Interviewer: The starting design is a 73-residue minibinder against an SGNH hydrolase-type esterase domain-containing protein from Dreissena polymorpha.

Target: MTTETTKIAFFGDSYVVRLERWGVIPDVPGRFRFFGQGGMRAQRPHQQLLERMLRWEPDVVIVVLGGNDITSRCQPRDISLDILKLCRLVKARGVATVVVAGICQRWAFRDNALTSDRFTAIGSAIDRCVKRYFPVSSMVHVREDVHWLSDGVHLSEEGMAEFMESLRLKLAKIFKPKDLVL

Starting design: EVKIKLTEEQKELLRKRFKEWLKFIGEDPEVVDENMRKNPFLKAFFLSALLNKFPGVTEEEAEAIFDEVFGKQ

Computed backbone of the complex, before any changes:
Amino acid sequence: MTTETTKIAFFGDSYVVRLERWGVIPDVPGRFRFFGQGGMRAQRPHQQLLERMLRWEPDVVIVVLGGNDITSRCQPRDISLDILKLCRLVKARGVATVVVAGICQRWAFRDNALTSDRFTAIGSAIDRCVKRYFPVSSMVHVREDVHWLSDGVHLSEEGMAEFMESLRLKLAKIFKPKDLVL
Amino acid sequence: EVKIKLTEEQKELLRKRFKEWLKFIGEDPEVVDENMRKNPFLKAFFLSALLNKFPGVTEEEAEAIFDEVFGKQ
């Protein structure tokens, strides 16, 4: 591994926007940048933002997408393919490591045919499809009243801390200690 | 490593419940009856369904159940 500081980019939707505003990073060595756009879907990633991120030449990209693609009429296979297409494009552009953040649970929906159980089932299926090809980090031991804001969609401070801890653990498994030391 | 033996009745029930689960998430239940090469995510969907519905099942057990119901890939 090079002696240079590892560059880690977050790319995704409003979860990335809020992680940037919160200002806390995972407890790993690295230089972090956030490339987020509220409402972004894996079906149609923000192309200019993606190119801006790629011009920064990150070593690691964390993709945080898919939750906004889930509707009562979605096809989970198609969302999985959209996420994989983005991950493959990012890897082909020279990024050494691509990690996907698993789709966070939601507790409130504008689509009245969605329930938390249905959303979770769809998100879990997508994560497992993506996991076949790219590492997926997932939050563990979460509680709605602790880790989510009252909107039932976005993470609380405690939720963002758990998100970053799950990512730290995934990155630690991918990188041996010597690979992360300057 | 883990071997799981199921009766034909149990296999048929699991296939039926998996079809119901696919419909629940918005996938076509007929993927169960199709050639596996045409369904690159079939195993992932089945494992997700099984692990979601039965929290006590390990990953290794879920894979063994898949192999017993659909045959190894």

How does it sit?

Designer: Every structure and binding effect here is computed, not measured. Residues I number 74 or higher are the target's, and the rest are the binder's. The binder's third helix lays Phe41, Ala44, Phe45 and Ser48 across two target helices. Trp21, Phe24 and Ile25 add contacts from its first helix, while Glu27 and Glu59 meet the target's Arg77 and Arg128.

Interviewer: Phe41 touches the target's Arg77, Ser80, Leu81, Leu84 and Cys129, Ala44 meets Arg128 and Cys129, and Leu47 grazes Arg128. Will F41A+A44L+L47Y let the binder engage more strongly?

Designer: No, far less strongly in the prediction, and no reliable pose emerges. Removing so well-connected a ring is a likely cause, though these swaps come together.

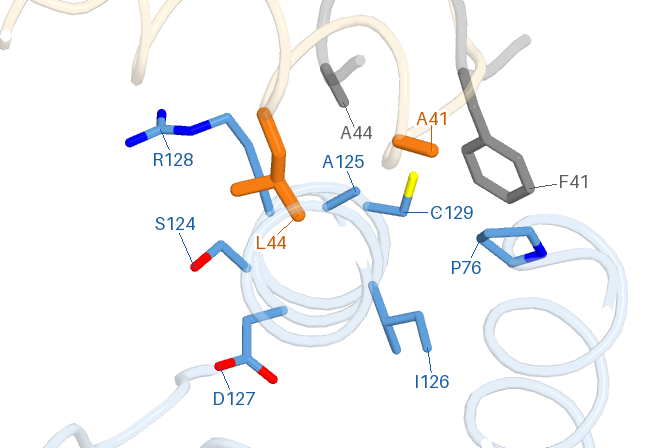
F41A and A44L on the parent's pose, with old side chains gray, new ones orange and target residues, including Ala125, Arg128 and Cys129, blue. Dashes in these pictures mark polar contacts in a single prediction; the text counts only contacts that most of the models share.

Interviewer: Arg37, in a binder loop, has no lasting target contact. Is R37Q tolerated without loss of affinity?

Designer: Yes, and predicted affinity even improves, so this becomes the parent. Gln37 makes no lasting contact either, but nearby Pro40 now rests against the target's Arg132. The benefit may be indirect, through how the loop settles.

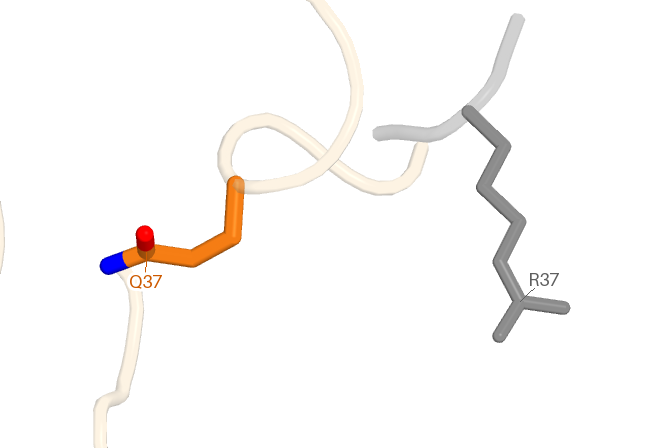
R37Q, with the old binder laid onto the new pose and no target residue close enough to draw.

Interviewer: Phe45 lies against the target's Pro76, Arg77, Ala125 and Cys129, Ser48 meets Ala125, and Leu51 brushes Arg128. Does F45L+S48D+L51M disrupt association?

Designer: Yes, modelled association is badly disrupted. Asp48 gains a salt bridge to Arg128 and a hydrogen bond to Ser124, but Leu45 keeps only Ala125, and Phe41 leaves Leu81 and Leu84. The polar gains apparently cannot repay the lost packing.

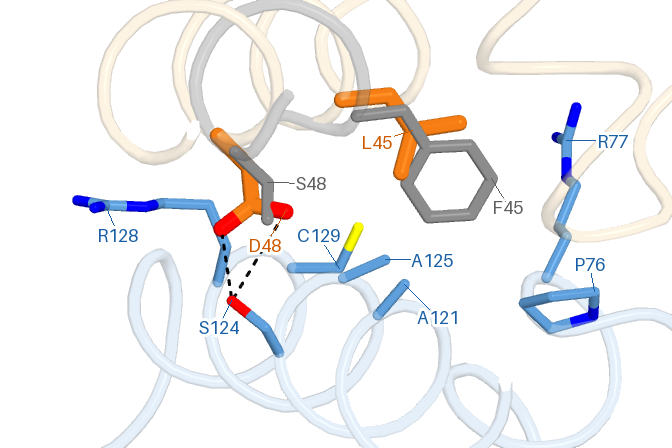
S48D and F45L beside the target's Arg77, Ser124, Ala125 and Arg128.

Interviewer: Does F41R alone, replacing the ring beside the target's Leu81 and Leu84, bring stronger binding than the parent's?

Designer: No, predicted binding weakens sharply, and the binder cannot be placed with confidence. A charged, flexible arginine probably suits that largely nonpolar patch poorly, especially with the target's Arg77 nearby.

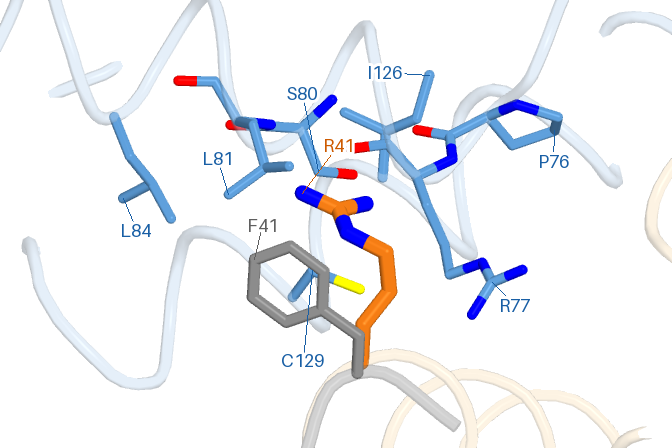
F41R on the parent's pose, near the target's Arg77, Leu81, Leu84 and Cys129.

Interviewer: Pro40 touches the target's Arg132, Ala44 meets Arg128 and Cys129, and Ser48 meets Ala125. Will P40S+A44V+S48N strengthen engagement?

Designer: No, it is expected to be much weaker. Val44 adds Arg132, and Asn48 trades Ala125 for Ser124 and Arg128, while Ser40 and Leu47 lose contact. Losing proline's rigidity may loosen the loop, or the larger side chains may shift the helix.

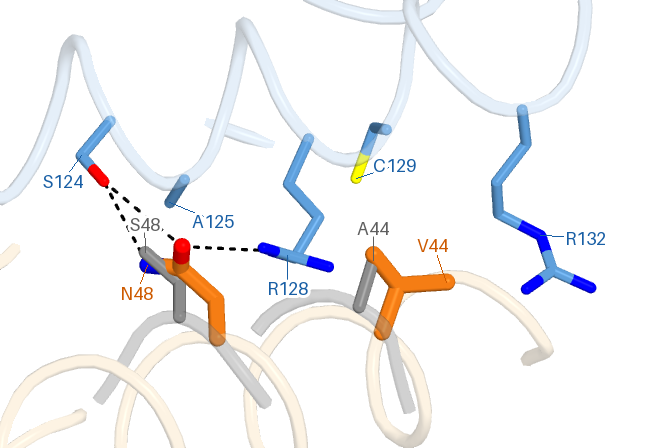
S48N and A44V with the target's Ser124, Arg128, Cys129 and Arg132.

Interviewer: Phe45 spans both target helices, Asn52 skims the target's Ser124, and loop residue Val57 has no regular partner. Is F45L+N52E+V57I tolerated?

Designer: No, much of the predicted affinity is lost. Leu45 again holds only Ala125, and Phe41 again loses both leucines. Glu52 hardly reaches Ala121, and a new salt bridge from Glu59 to Lys131 doesn't compensate. The repeated pattern casts suspicion on F45L.

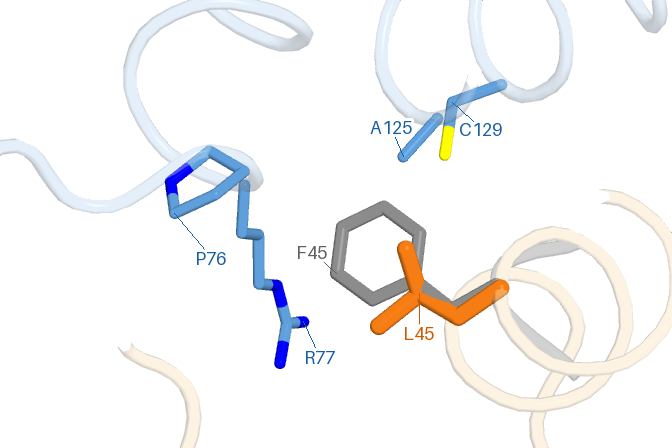
F45L with the target's Pro76, Arg77, Ala125 and Cys129.

Interviewer: Glu27, in a loop, touches the target's Pro76 and holds Arg77 by a salt bridge and a hydrogen bond to its backbone. Ala44 and Ser48 face the stretch from Ala125 to Cys129. Does E27Q+A44Q+S48A disrupt association?

Designer: Yes, severely, by the prediction. Gln27 keeps the backbone bond and adds one to Gln75, and Gln44 hydrogen-bonds to Arg128. But the neutral amide cannot keep the salt bridge, and Ala48 leaves Ala125 for Arg128. Those losses may outweigh the extra hydrogen bonds.

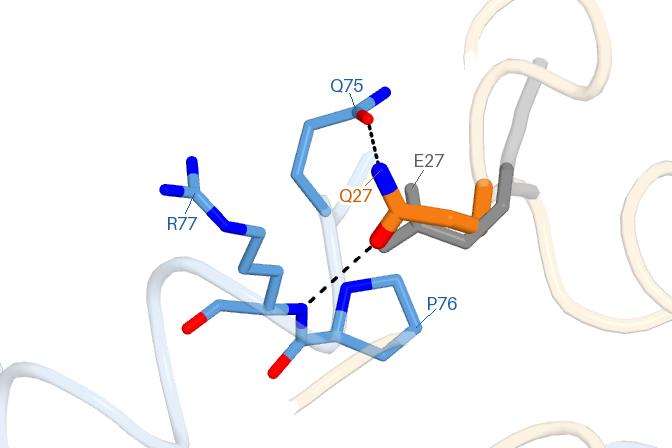
E27Q with the target's Gln75, Pro76 and Arg77.

Interviewer: Phe24 rests on the target's Asp117, Arg118 and Ala121, Phe41 covers the leucine patch, and Leu51 grazes Arg128. Does F24Y+F41Y+L51M bring stronger binding?

Designer: No, computed binding weakens. Tyr24 hydrogen-bonds to Arg118 and Met51 settles against Arg128, but Tyr41 only skims Arg77 and Cys129. Its hydroxyl may be hard to accommodate where the plain ring fits.

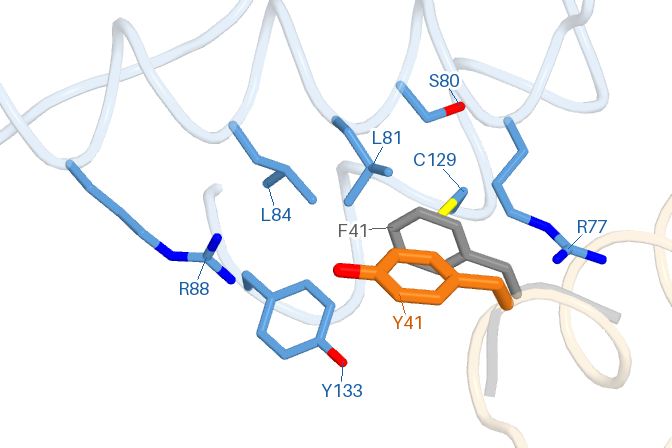
F41Y with the target's Arg77, Leu81, Leu84 and Cys129.

Interviewer: Glu27 and Glu59 pair with the target's Arg77 and Arg128, and Phe45 bridges its helices. Will E27D+F45Q+E59T let the binder engage more strongly?

Designer: No, predicted engagement is far weaker, with no dependable pose. The variant shortens one acid, removes another and makes a central hydrophobic residue polar, and any of these could contribute.

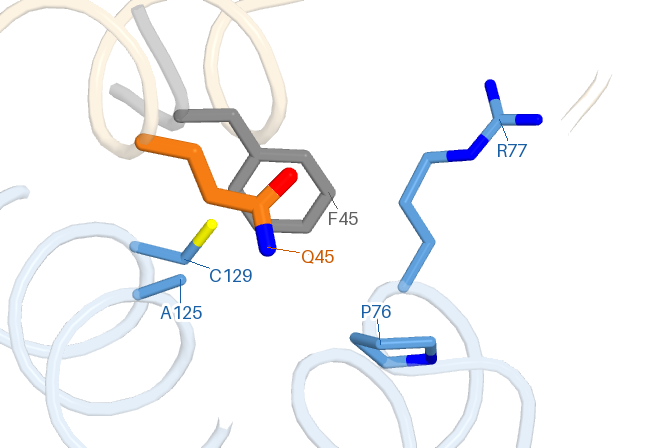
F45Q on the parent's pose, near the target's Pro76, Arg77, Ala125 and Cys129.

Interviewer: Ile25 touches the target's Pro76, Ala121 and Ile122, Gly26 brushes the area around Gln75, and Phe41 meets Leu81 and Leu84. Does affinity survive I25T+G26A+F41W?

Designer: No, it is predicted to fall steeply, and the binder's placement becomes uncertain. Tryptophan may be too bulky, threonine too polar, or alanine too restrictive for the loop.

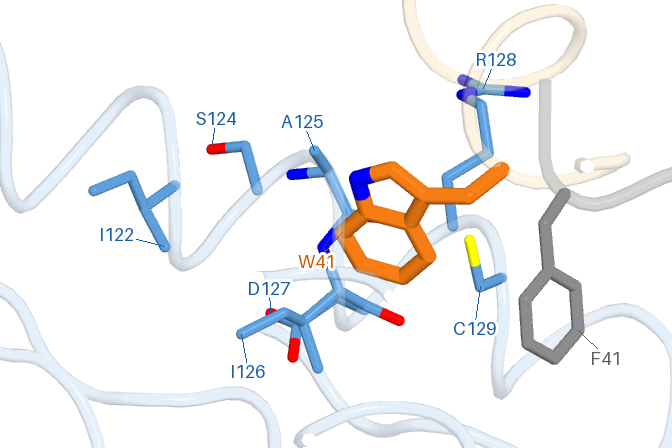
F41W on the parent's pose, with the target's Ala125, Ile126 and Cys129.

Interviewer: Trp21 leans on the target's Ala125, while Glu27 and Glu59 hold their arginines. Does W21F+E27N+E59K disrupt association?

Designer: Yes, modelled association suffers greatly, leaving no trustworthy contacts to read. Neither new residue at 27 or 59 can form a salt bridge with arginine, and Lys59 might repel Arg128. The smaller ring at 21 could also matter.

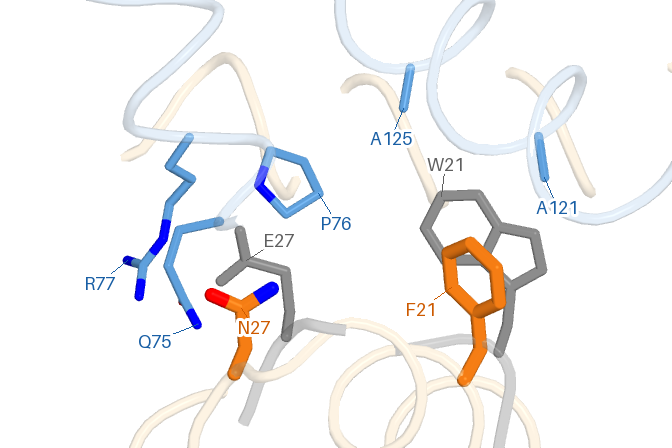
E27N and W21F on the parent's pose, near the target's Pro76, Arg77 and Ala125.

Interviewer: Does F41A by itself, at the contact with the target's Leu81, Leu84 and Cys129, give stronger binding than the parent's?

Designer: No, predicted binding is far weaker, again without a settled pose. This isolates the ring's importance: a methyl group presumably cannot reach across the patch that phenylalanine covers.

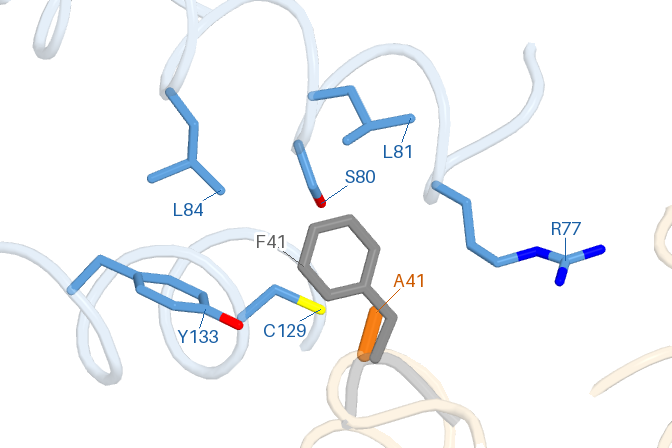
F41A on the parent's pose, with the target's Ser80, Leu81, Leu84 and Cys129.

Interviewer: Lys5, in a loop, and Lys43, in the third helix, lack lasting contacts, while Phe24 meets the target's Asp117, Arg118 and Ala121. Will K5N+F24W+K43M strengthen engagement?

Designer: Yes, it is predicted to be stronger, and this becomes the parent. Trp24 keeps the same partners, and Met43 grazes Arg132 as Pro40 lets go of it. Removing two positive charges may help against this arginine-rich surface, but no single swap can take the credit.

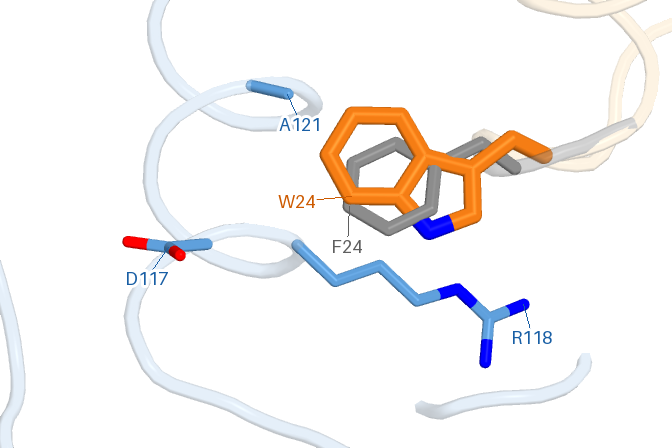
F24W with the target's Asp117, Arg118 and Ala121.

Interviewer: In this parent, Val32 in the second helix, Lys38 in a loop and Asn52 have no consistent target partners. Is V32T+K38S+N52Q tolerated?

Designer: No, computed affinity drops a long way. The replacements find no partners either, yet Glu27 loses its packing against Arg77, and Phe41 loses Leu84. Direct contacts don't explain this, though the binder's own shape may change.

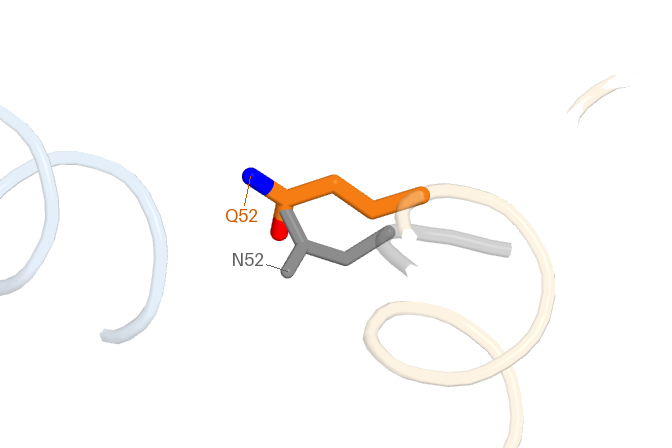
N52Q, with no target residue near enough to draw.

Interviewer: Trp24 lies on the target's Asp117, Arg118 and Ala121, while Ala49 and Asn52, in the third helix, lack stable contacts. Does W24F+A49F+N52Q disrupt association?

Designer: No, the prediction is that association is promoted, making this the parent. Phe24 keeps Arg118 and Ala121, Gln52 reaches Ala121, and Trp21 regains Ala125. Phe49 has no lasting target contact, so it might act through packing within the binder. N52Q also appears in the previous variant, so any benefit from it may depend on its neighbours.

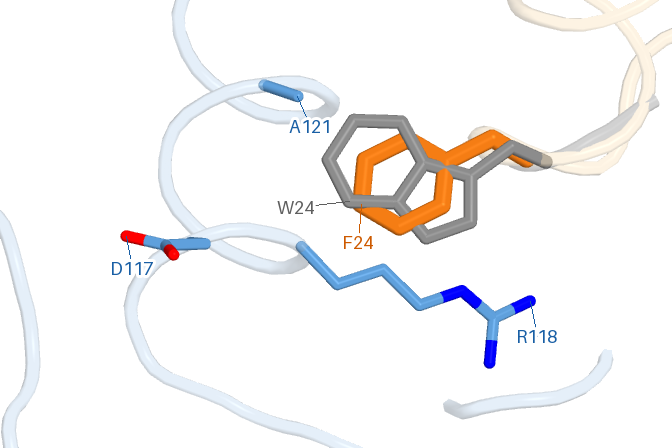
W24F with the target's Asp117, Arg118 and Ala121.

Interviewer: Trp21 touches the target's Ala125, Leu47 rests against Arg128, and Glu59 pairs with that arginine's charge. Does W21L+L47W+E59T bring stronger binding?

Designer: No, expected binding weakens greatly, and no clear pose remains. Changing two partners of Arg128 at once is a plausible cause, as is shrinking Trp21.

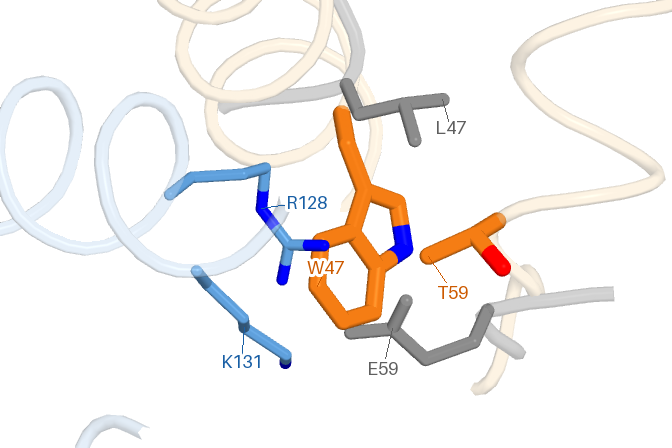
E59T and L47W on the parent's pose, near the target's Arg128 and Lys131.

Interviewer: Phe24 covers the target's Arg118 and Ala121, Ser48 touches Ala125, and Gln52 meets Ala121. Will F24L+S48V+Q52N let the binder engage more strongly?

Designer: No, much less strongly, as modelled. Val48 touches Ser124, Ala125 and Arg128, but Leu24 keeps only its backbone hydrogen bond to Arg118, Asn52 loses contact, and Trp21 leaves Ala125. Reduced cover over the two target alanines may be the cost.

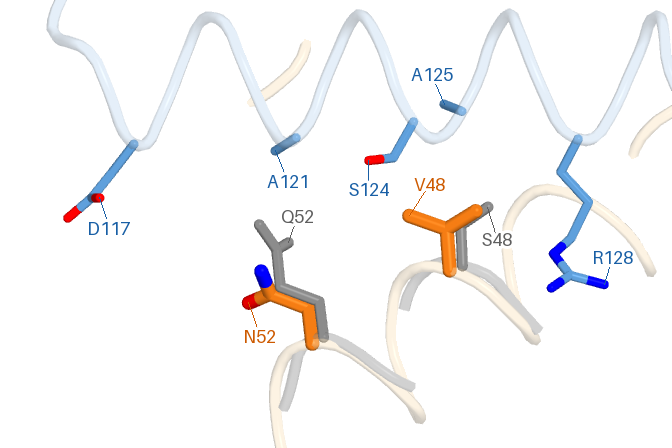
S48V and Q52N with the target's Ala121, Ser124, Ala125 and Arg128.

Interviewer: Phe45 now sits against the target's Arg77, Ala125 and Cys129. Is F45L alone tolerated without loss of affinity?

Designer: No, the predicted loss is large. Leu45 keeps Arg77 and Cys129 but misses Ala125, while Phe41 loses Ser80 and Leu47 loses Arg128. New contacts with Asp117 and Arg132 don't compensate. In every variant carrying it, leucine seems unable to span what the flat ring does.

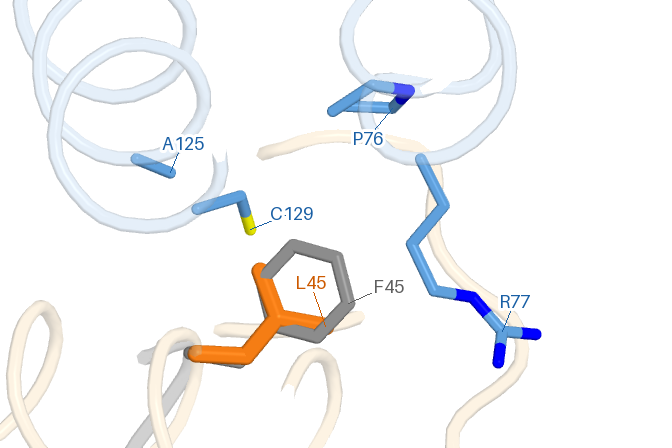
F45L beside the target's Pro76, Arg77, Ala125 and Cys129.

Interviewer: Which design comes out best overall?

Designer: The one carrying K5N+R37Q+K43M+A49F+N52Q, with position 24 back at phenylalanine. It is predicted to bind far better than the start, through a confidently modelled interface that also has a salt bridge from Glu34 to the target's Arg77.

Final design: EVKINLTEEQKELLRKRFKEWLKFIGEDPEVVDENMQKNPFLMAFFLSFLLQKFPGVTEEEAEAIFDEVFGKQ

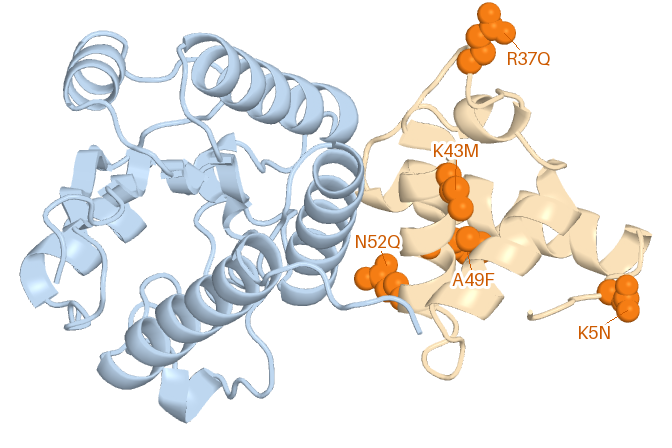
The whole final complex, with the target pale blue, the binder pale orange and side chains that differ from the start as orange spheres.

Interviewer: What does this target want from a binder?

Designer: The predictions most clearly favor phenylalanine at 41, against the target's Leu81, Leu84 and Cys129, and at 45, spanning Arg77, Ala125 and Cys129. Combined swaps suggest, less firmly, hydrophobic Trp21 and Ile25, an aromatic ring at 24, small residues at 44 and 48, and glutamates at 27 and 59 for the target's Arg77 and Arg128.

They argue against shrinking either central ring, making it polar, or trading packing for extra hydrogen bonds. The predicted gains come with that core intact, in variants that shed positive charge around it or bring in Phe49 together with Gln52.